# Fitting a helical minibinder to an M15B peptidase domain

The target, a peptidase M15B domain-containing protein from Pseudomonadota, presents a chemically mixed site. Nonpolar side chains and prolines lie among acidic loops, exposed backbone and basic helices. A binder has to cover the oily patches while supplying partners for any polar groups it takes out of water.

Target sequence: MQIRSLHQALGIADDYNDRIGLPLQQEPERLVDAGPDMFDRPQQMTPSTMLAWQGMRDRAASDGITLLLVSAYRGAAYQADVIRRKLDGGRTLEDILRVNAAPGYSEHHTGRALDIATPGDPPLETTFELTAAFAWLSDNADEFGFVLSYPRDSVSAITYEPWHWCFRGD

Starting binder, 77 residues: DPDGEAAMKNYGKFTREEFLEYLVRMRDYYEARYQEALAKSAGPADLSPEGEEAHLTYLRLESLVDSVEEAYAEAAQ

Co-folded model of the target and the binder:
Amino acid sequence: MQIRSLHQALGIADDYNDRIGLPLQQEPERLVDAGPDMFDRPQQMTPSTMLAWQGMRDRAASDGITLLLVSAYRGAAYQADVIRRKLDGGRTLEDILRVNAAPGYSEHHTGRALDIATPGDPPLETTFELTAAFAWLSDNADEFGFVLSYPRDSVSAITYEPWHWCFRGD
Amino acid sequence: DPDGEAAMKNYGKFTREEFLEYLVRMRDYYEARYQEALAKSAGPADLSPEGEEAHLTYLRLESLVDSVEEAYAEAAQ
Repeated sequence: MQIRSLHQALGIADDYNDRIGLPLQQEPERLVDAGPDMFDRPQQMTPSTMLAWQGMRDRAASDGITLLLVSAYRGAAYQADVIRRKLDGGRTLEDILRVNAAPGYSEHHTGRALDIATPGDPPLETTFELTAAFAWLSDNADEFGFVLSYPRDSVSAITYEPWHWCFRGD
Repeated sequence: DPDGEAAMKNYGKFTREEFLEYLVRMRDYYEARYQEALAKSAGPADLSPEGEEAHLTYLRLESLVDSVEEAYAEAAQ
């Protein structure tokens, strides 16, 4: 109910999910402070995601791989505020929704999804797939409960995002 | 220093201002790549795969720049 009110306020069509096919995401019952991201912004995760992230990051570091956090939890109401500001700034809804799921449909709403980078590679670029960090994640992330949510040639409405990893353990 | 927090504060040699300037330059680079691809096409529906990727990357970086700017402005208050 609250999600539909956010969509109506933003002009997002009632049939958005029929066309896109993304799952409605559940907001977590509990978040913990995950410390600053690579831009020194405070971030949050579910407790189990935080533990898994710390373990994976520490293991990667022992293997000579530095994993950096670009972003983690984003609430549906915050997502709506971001979209509203972009609309007010003149960006079309069509362009906004190409790179931002509608409120309620982003994996970041769960507190389990992370955008990851590594030193020397710009964040949120597909060049991440060429890094030693991506190779390490491809070989090791599943041991920590993390999966690549949007692989190349996915049937998902989301295009390839080699930086986007989601905790599926517990 | 393998600690992610220490690395994040320094990220090589960048201050917060230098980090934001770097992101802005990357955003502007991909906007230019997109506009160049668009100018060579019959229109948006005729973009090359490289032009489509430049457009998507521009939109992602625009969002990241905006959120980082907001966070830095709040921290400065």

All structures here are predicted, and each outcome is computed from the modelled interface rather than measured. Target residues are labelled as such, and all others belong to the binder.

## Design 1

Problem: The starting binder is the current lead. E5, on helix 1, has no steady partner, while Y30, on helix 2, lies against target E125 and hydrogen bonds to it. How does E5R+Y30H affect the predicted favourability of binding?

Solution: It goes up, and both replacements are carried forward. R5 forms a salt bridge with target D121, and H30 keeps the tyrosine's contacts. Nearby, M8 gains a backbone hydrogen bond to target G120. Reversing the charge plausibly draws helix 1 toward this acidic loop, though the histidine may also contribute.

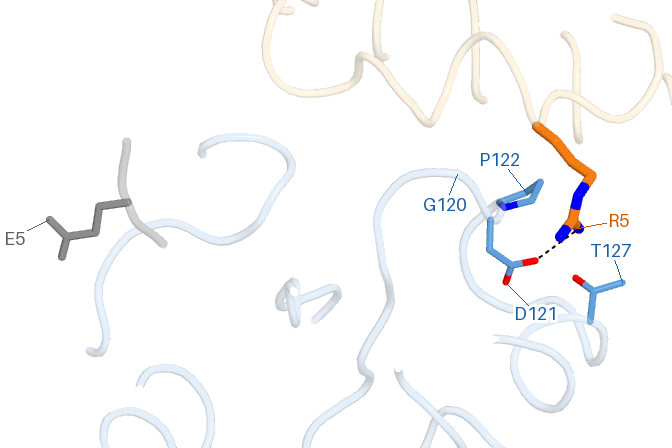
E5R near target G120, D121, P122 and T127, with the old binder overlaid on the new pose, the old side chain gray, the new one orange and target residues blue. Dashes in these pictures mark polar contacts in a single prediction; the description keeps to bonds found in a majority of the models.

## Design 2

Problem: M8, on helix 1, rests against target M38, G120 and D121. H55, on helix 3, hydrogen bonds to target R98. What change in predicted affinity results from M8Y+H55F?

Solution: Predicted affinity falls, so the current lead stays. Y8 only grazes target M38 and P119, without the backbone bond to target G120. F55, whose ring cannot make histidine's hydrogen bond, meets target D95 instead. Either loss could account for the decline.

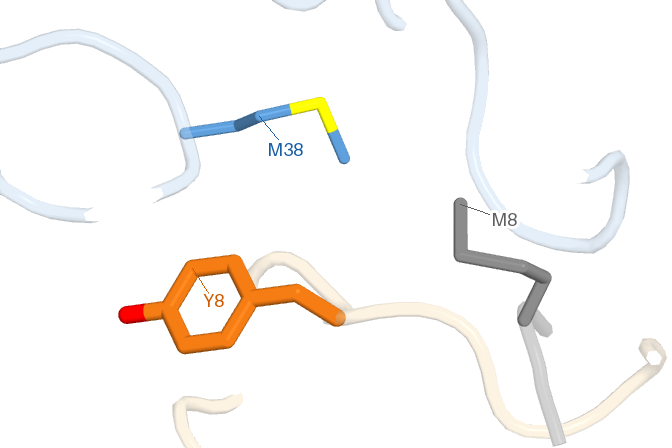
M8Y beside target M38, with the old binder overlaid on the new pose.

## Design 3

Problem: R5 pairs with target D121, Y22 on helix 2 skims target P122 and P123, and E52 on helix 3 pairs with target R98. Where does R5E+Y22W+E52D stand against the current lead in predicted binding?

Solution: Behind it. W22 settles against both prolines and D52 keeps the salt bridge, but E5 has no partner and M8 loses its backbone bond. Returning a negative charge to the vicinity of target D121 is the likeliest cost.

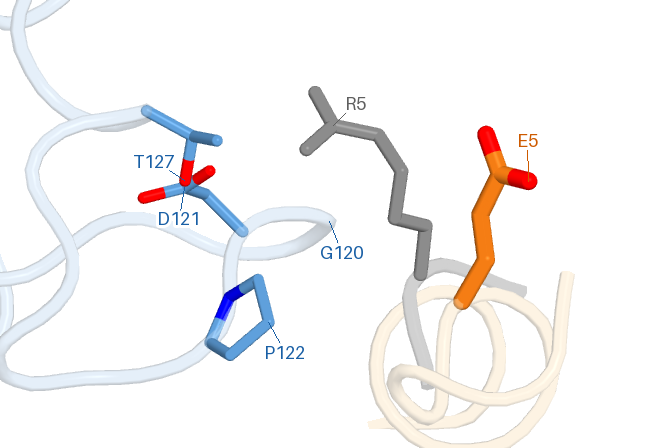
R5E near target G120, D121, P122 and T127.

## Design 4

Problem: Y11, on helix 1, touches target L68 and P119. F19, on helix 2, covers target M38 and F39, and Y58, on helix 3, hydrogen bonds to target R91. Does Y11F+F19K+Y58F show enhanced predicted affinity over the current lead?

Solution: Yes, and this design becomes the current lead. F11 shifts onto target M38 and F39. K19 still lies against target F39, while adding a salt bridge to target D40 and a hydrogen bond to the backbone of target M38. F58 rests on target R91.

Lysine seems suited to the edge of this nonpolar patch, because its carbon chain can pack while its amine reaches polar partners. The three replacements arrive together, however, so none earns the credit alone.

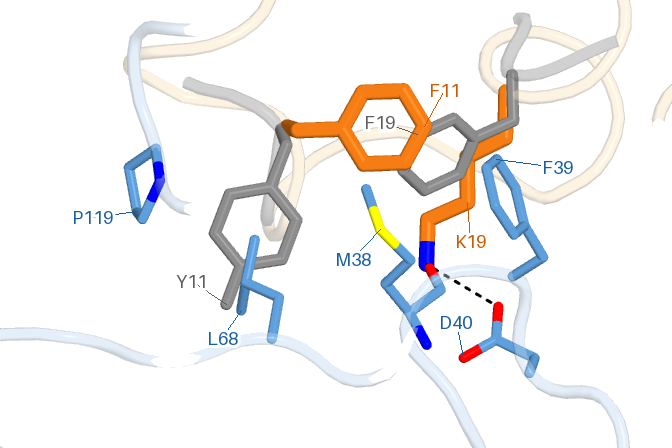
F19K and Y11F among target M38, F39, D40, L68 and P119.

## Design 5

Problem: M8 now contacts target M38, G120, D121 and P123. On helix 3, L56 leans on target R98 and V99, and S67 hydrogen bonds to target R41. Is the target expected to be bound less tightly after M8L+L56S+S67Q?

Solution: Yes, less tightly. L8 stays on the loop but loses target M38 and the backbone bond. S56 trades nonpolar contact for a hydrogen bond to target R98, and Q67 makes only glancing contacts. Poorer packing and lost hydrogen bonds probably outweigh the gains.

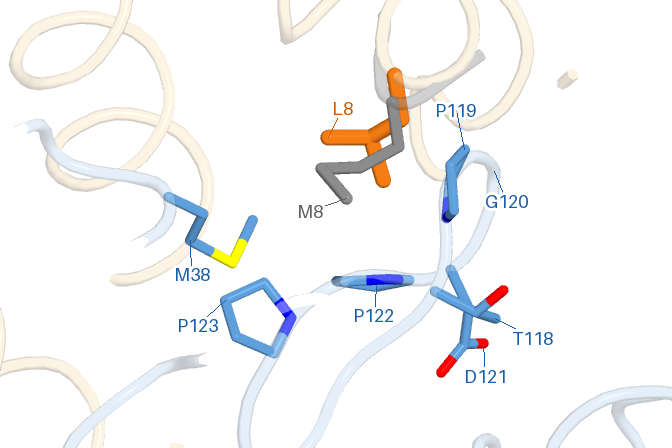
M8L beside target M38 and the target loop from T118 to P123.

## Design 6

Problem: K9, on helix 1, brushes target P119 and G120, and Y22 brushes target P122 and P123. Is predicted binding lost with K9R+Y22F?

Solution: No, it is roughly preserved, and the current lead is kept. R9 remains peripheral, while F22 sits against target P122. The tyrosine hydroxyl appears dispensable here.

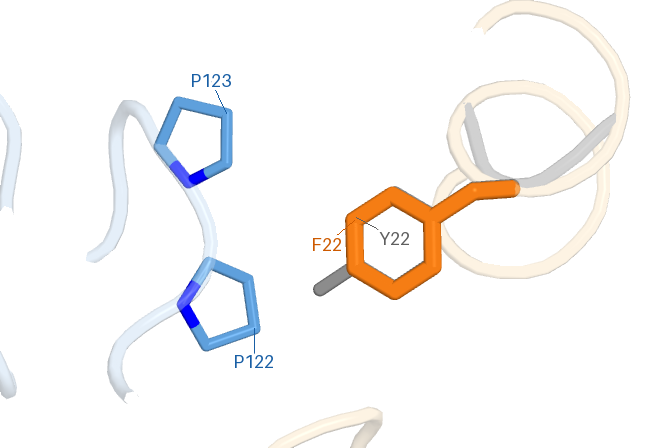
Y22F beside target P122 and P123.

## Design 7

Problem: F11 covers target M38 and F39, and R16, on helix 2, bonds to the backbone of target D40. R60, on helix 3, lies against target V99, L124 and W163 and hydrogen bonds to target T159. How does F11A+R16M+R60S affect the computed favourability of binding?

Solution: It goes down sharply. A11 has no steady contact, and M16 and S60 scarcely reach the target. R5 also loses its salt bridge, and M8 its backbone bond. The small side chains probably leave two nonpolar patches uncovered, although the cost cannot be divided among the replacements.

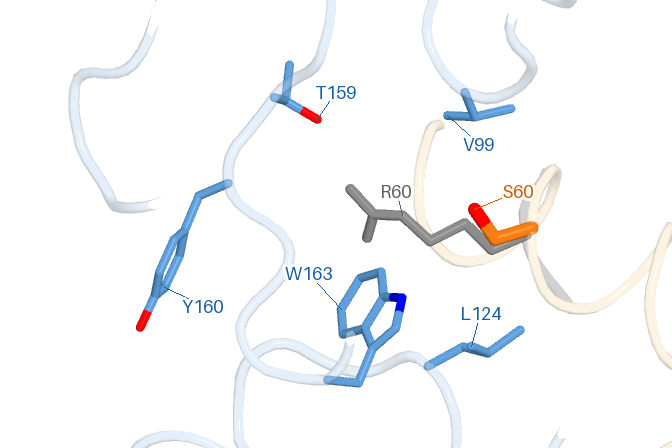
R60S among target V99, L124, T159, Y160 and W163.

## Design 8

Problem: M8 spans target M38 and the loop around target G120, while S67 bonds to target R41. What happens to predicted affinity with M8Y+S67D?

Solution: It falls. Y8 touches a broad stretch of the loop but lacks the backbone bond. D67 bonds to target Y78, which E70 no longer does. The rigid ring may hold the two backbones out of register, so wider contact need not mean a better fit.

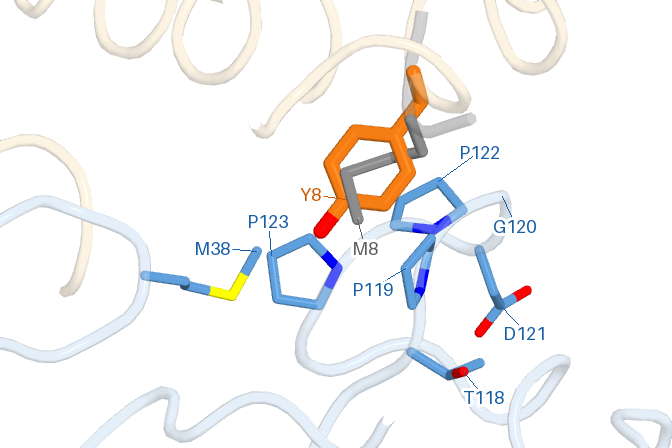
M8Y with target M38 and target residues T118 to P123.

## Design 9

Problem: D3, in the N-terminal loop, grazes target P122. H30 bonds to target E125, and V68, on helix 3, touches target F39 and R41. Where does D3S+H30Y+V68I stand relative to the current lead in modelled binding?

Solution: Behind it. All three new residues keep the same partners, so the contacts do not explain the decline.

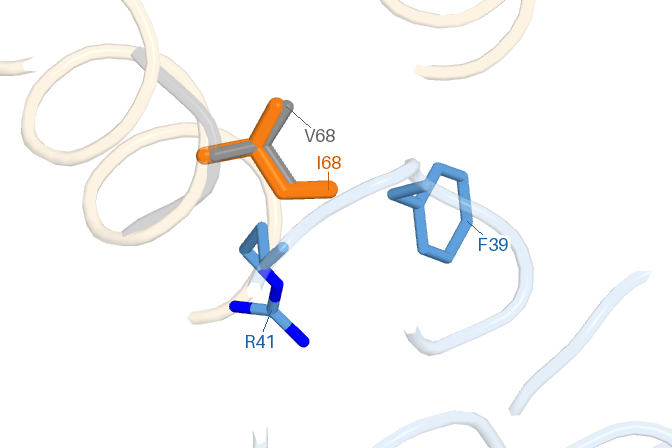
V68I beside target F39 and R41.

## Design 10

Problem: M8 holds the loop around target G120, E62 on helix 3 forms salt bridges with target K86 and R91, and V68 meets target F39 and R41. Does M8Q+E62P+V68I enhance predicted affinity?

Solution: No, it is greatly diminished. Q8 hydrogen bonds to the loop backbone but leaves target M38, P62 has no steady partner, and I68 keeps the valine's contacts. Proline is a strong suspect, since it removes the charge and can distort a helix, but it is not tested alone.

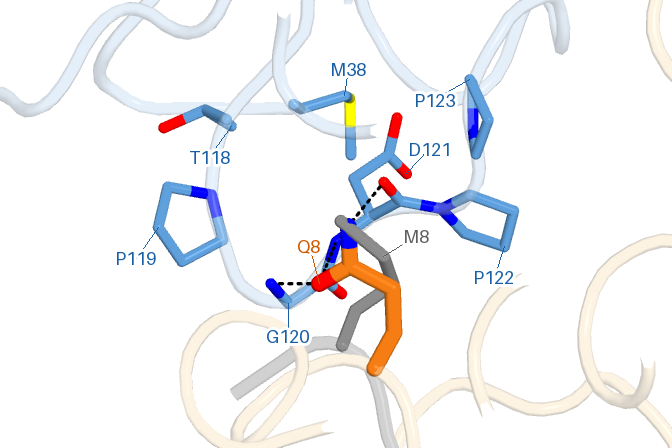
M8Q near target M38 and the target loop from T118 to P123.

## Design 11

Problem: M8 and F11 both touch target M38, and S67 bonds to target R41. Is the target predicted to be bound less tightly after M8Y+F11Y+S67D?

Solution: Yes, less tightly. Y11 adds a hydrogen bond to the backbone of target M38, and D67 engages target Y78 and R85. However, Y8 loses target M38 and the bond to target G120, while E62 loses target K86. The new polar contacts apparently fail to repay those given up.

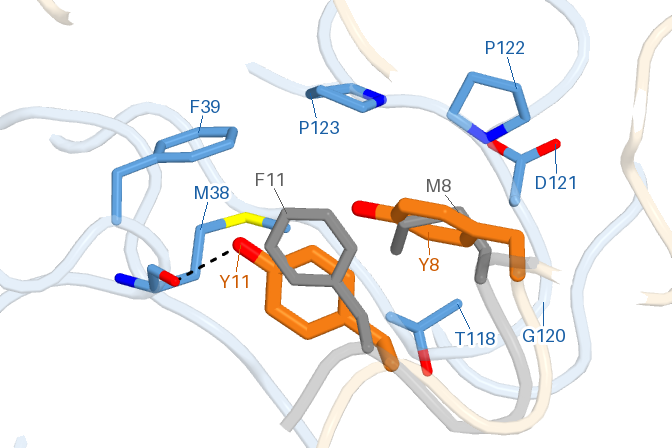
M8Y and F11Y near target M38, F39, T118 and G120 to P123.

## Design 12

Problem: K9 and Y22 lightly touch the target loop from P119 to P123, and E52 pairs with target R98. Is modelled binding lost with K9Y+Y22H+E52G?

Solution: No, it stays about level, and the current lead is unchanged. Y9 rests on target G120, H22 has no steady contact, and G52 gives up the salt bridge. Either that bridge contributes little, or new packing elsewhere offsets its loss.

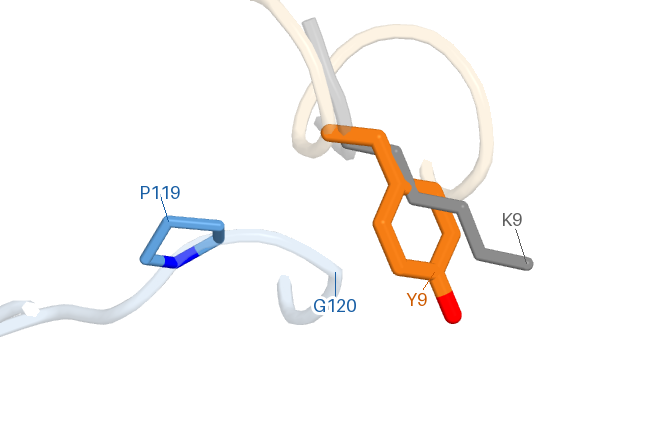
K9Y beside target P119 and G120.

## Design 13

Problem: M8 bonds through its backbone to target G120, F11 covers target M38 and F39, and E52 pairs with target R98. How does M8Y+F11Y+E52D affect the predicted favourability of binding?

Solution: It goes down. D52 retains the salt bridge, but Y8 again lacks the backbone bond. Y11 bonds to the backbone of target M38 and exchanges target F39 for target L68. The shared loss at position 8 suggests a common cause across the M8Y designs.

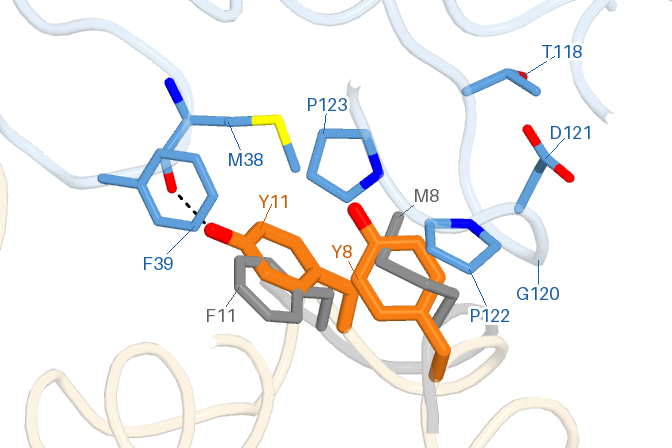
M8Y and F11Y with target M38, F39, T118 and G120 to P123.

## Design 14

Problem: E62 pairs with target K86 and R91, and V68 sits against target F39 and R41. How does predicted affinity change with E62W+V68W?

Solution: It falls. W62 lies along target R85 and K86 without salt bridges. W68 keeps the valine's partners and adds target D40, whose backbone R16 no longer bonds to. Added bulk seems a poor substitute for charge pairing and may disturb neighbouring contacts.

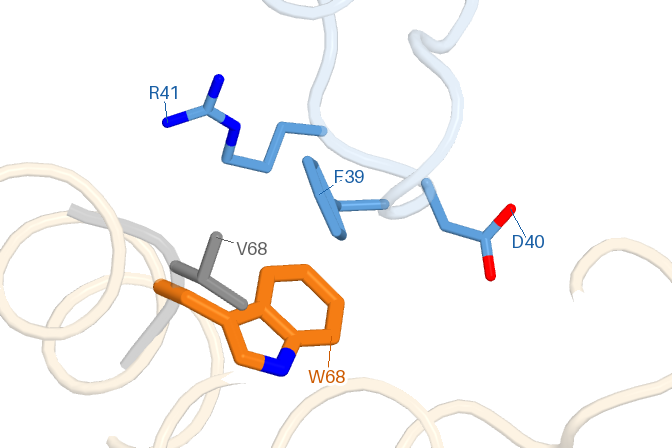
V68W beside target F39, D40 and R41.

## Design 15

Problem: Neither A6, on helix 1, nor F14, in the following loop, has steady contact with the target. Where does A6S+F14M stand against the current lead in predicted binding?

Solution: About level, so neither replacement is kept. S6 and M14 also stay clear of the target, which probably explains the tolerance.

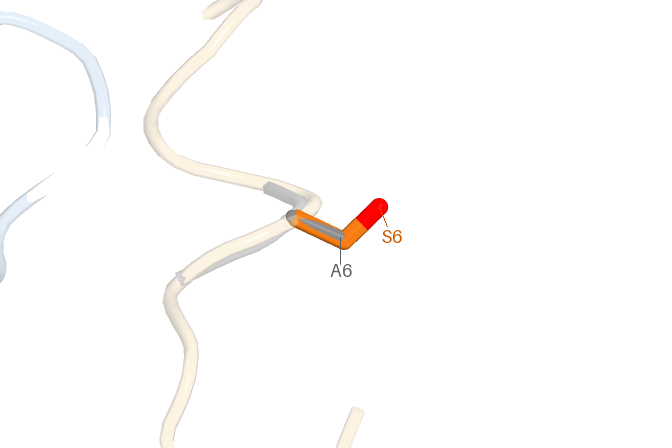
A6S, with no target residue close enough to be drawn.

## What the predictions favor

Design 4 is the best overall. It carries E5R+Y11F+F19K+Y30H+Y58F, has a confidently modelled interface, and is predicted to bind far better than the start.

Final sequence: DPDGRAAMKNFGKFTREEKLEYLVRMRDYHEARYQEALAKSAGPADLSPEGEEAHLTFLRLESLVDSVEEAYAEAAQ

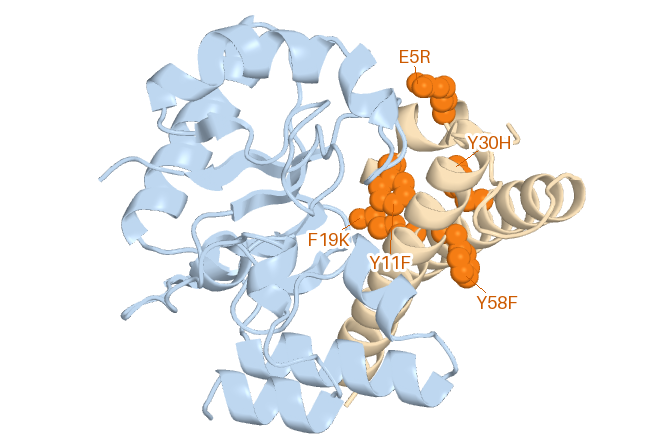
The final complex, with the target pale blue, the binder pale orange and side chains that differ from the start as orange spheres.

Because replacements come in groups, preferences at single positions are inferences. On helix 1, the predictions favor a positive charge at 5 facing target D121, a flexible methionine at 8 between target M38 and G120, and phenylalanine at 11 over target M38 and F39. On helix 2, they favor lysine at 19, which combines packing with charge pairing, and histidine at 30 beside target E125.

On helix 3, they favor keeping the long R60 against target V99, L124 and W163, and the acidic E62 between target K86 and R91. Nonpolar L56, F58 and V68 and a small, polar S67 complete that face. Positions 6, 9, 14, 22 and 52 appear more forgiving.

The predictions argue against an acid at 5, tyrosine, leucine or glutamine at 8, small side chains at 11 and 60, proline or tryptophan at 62, and larger residues at 67 or 68.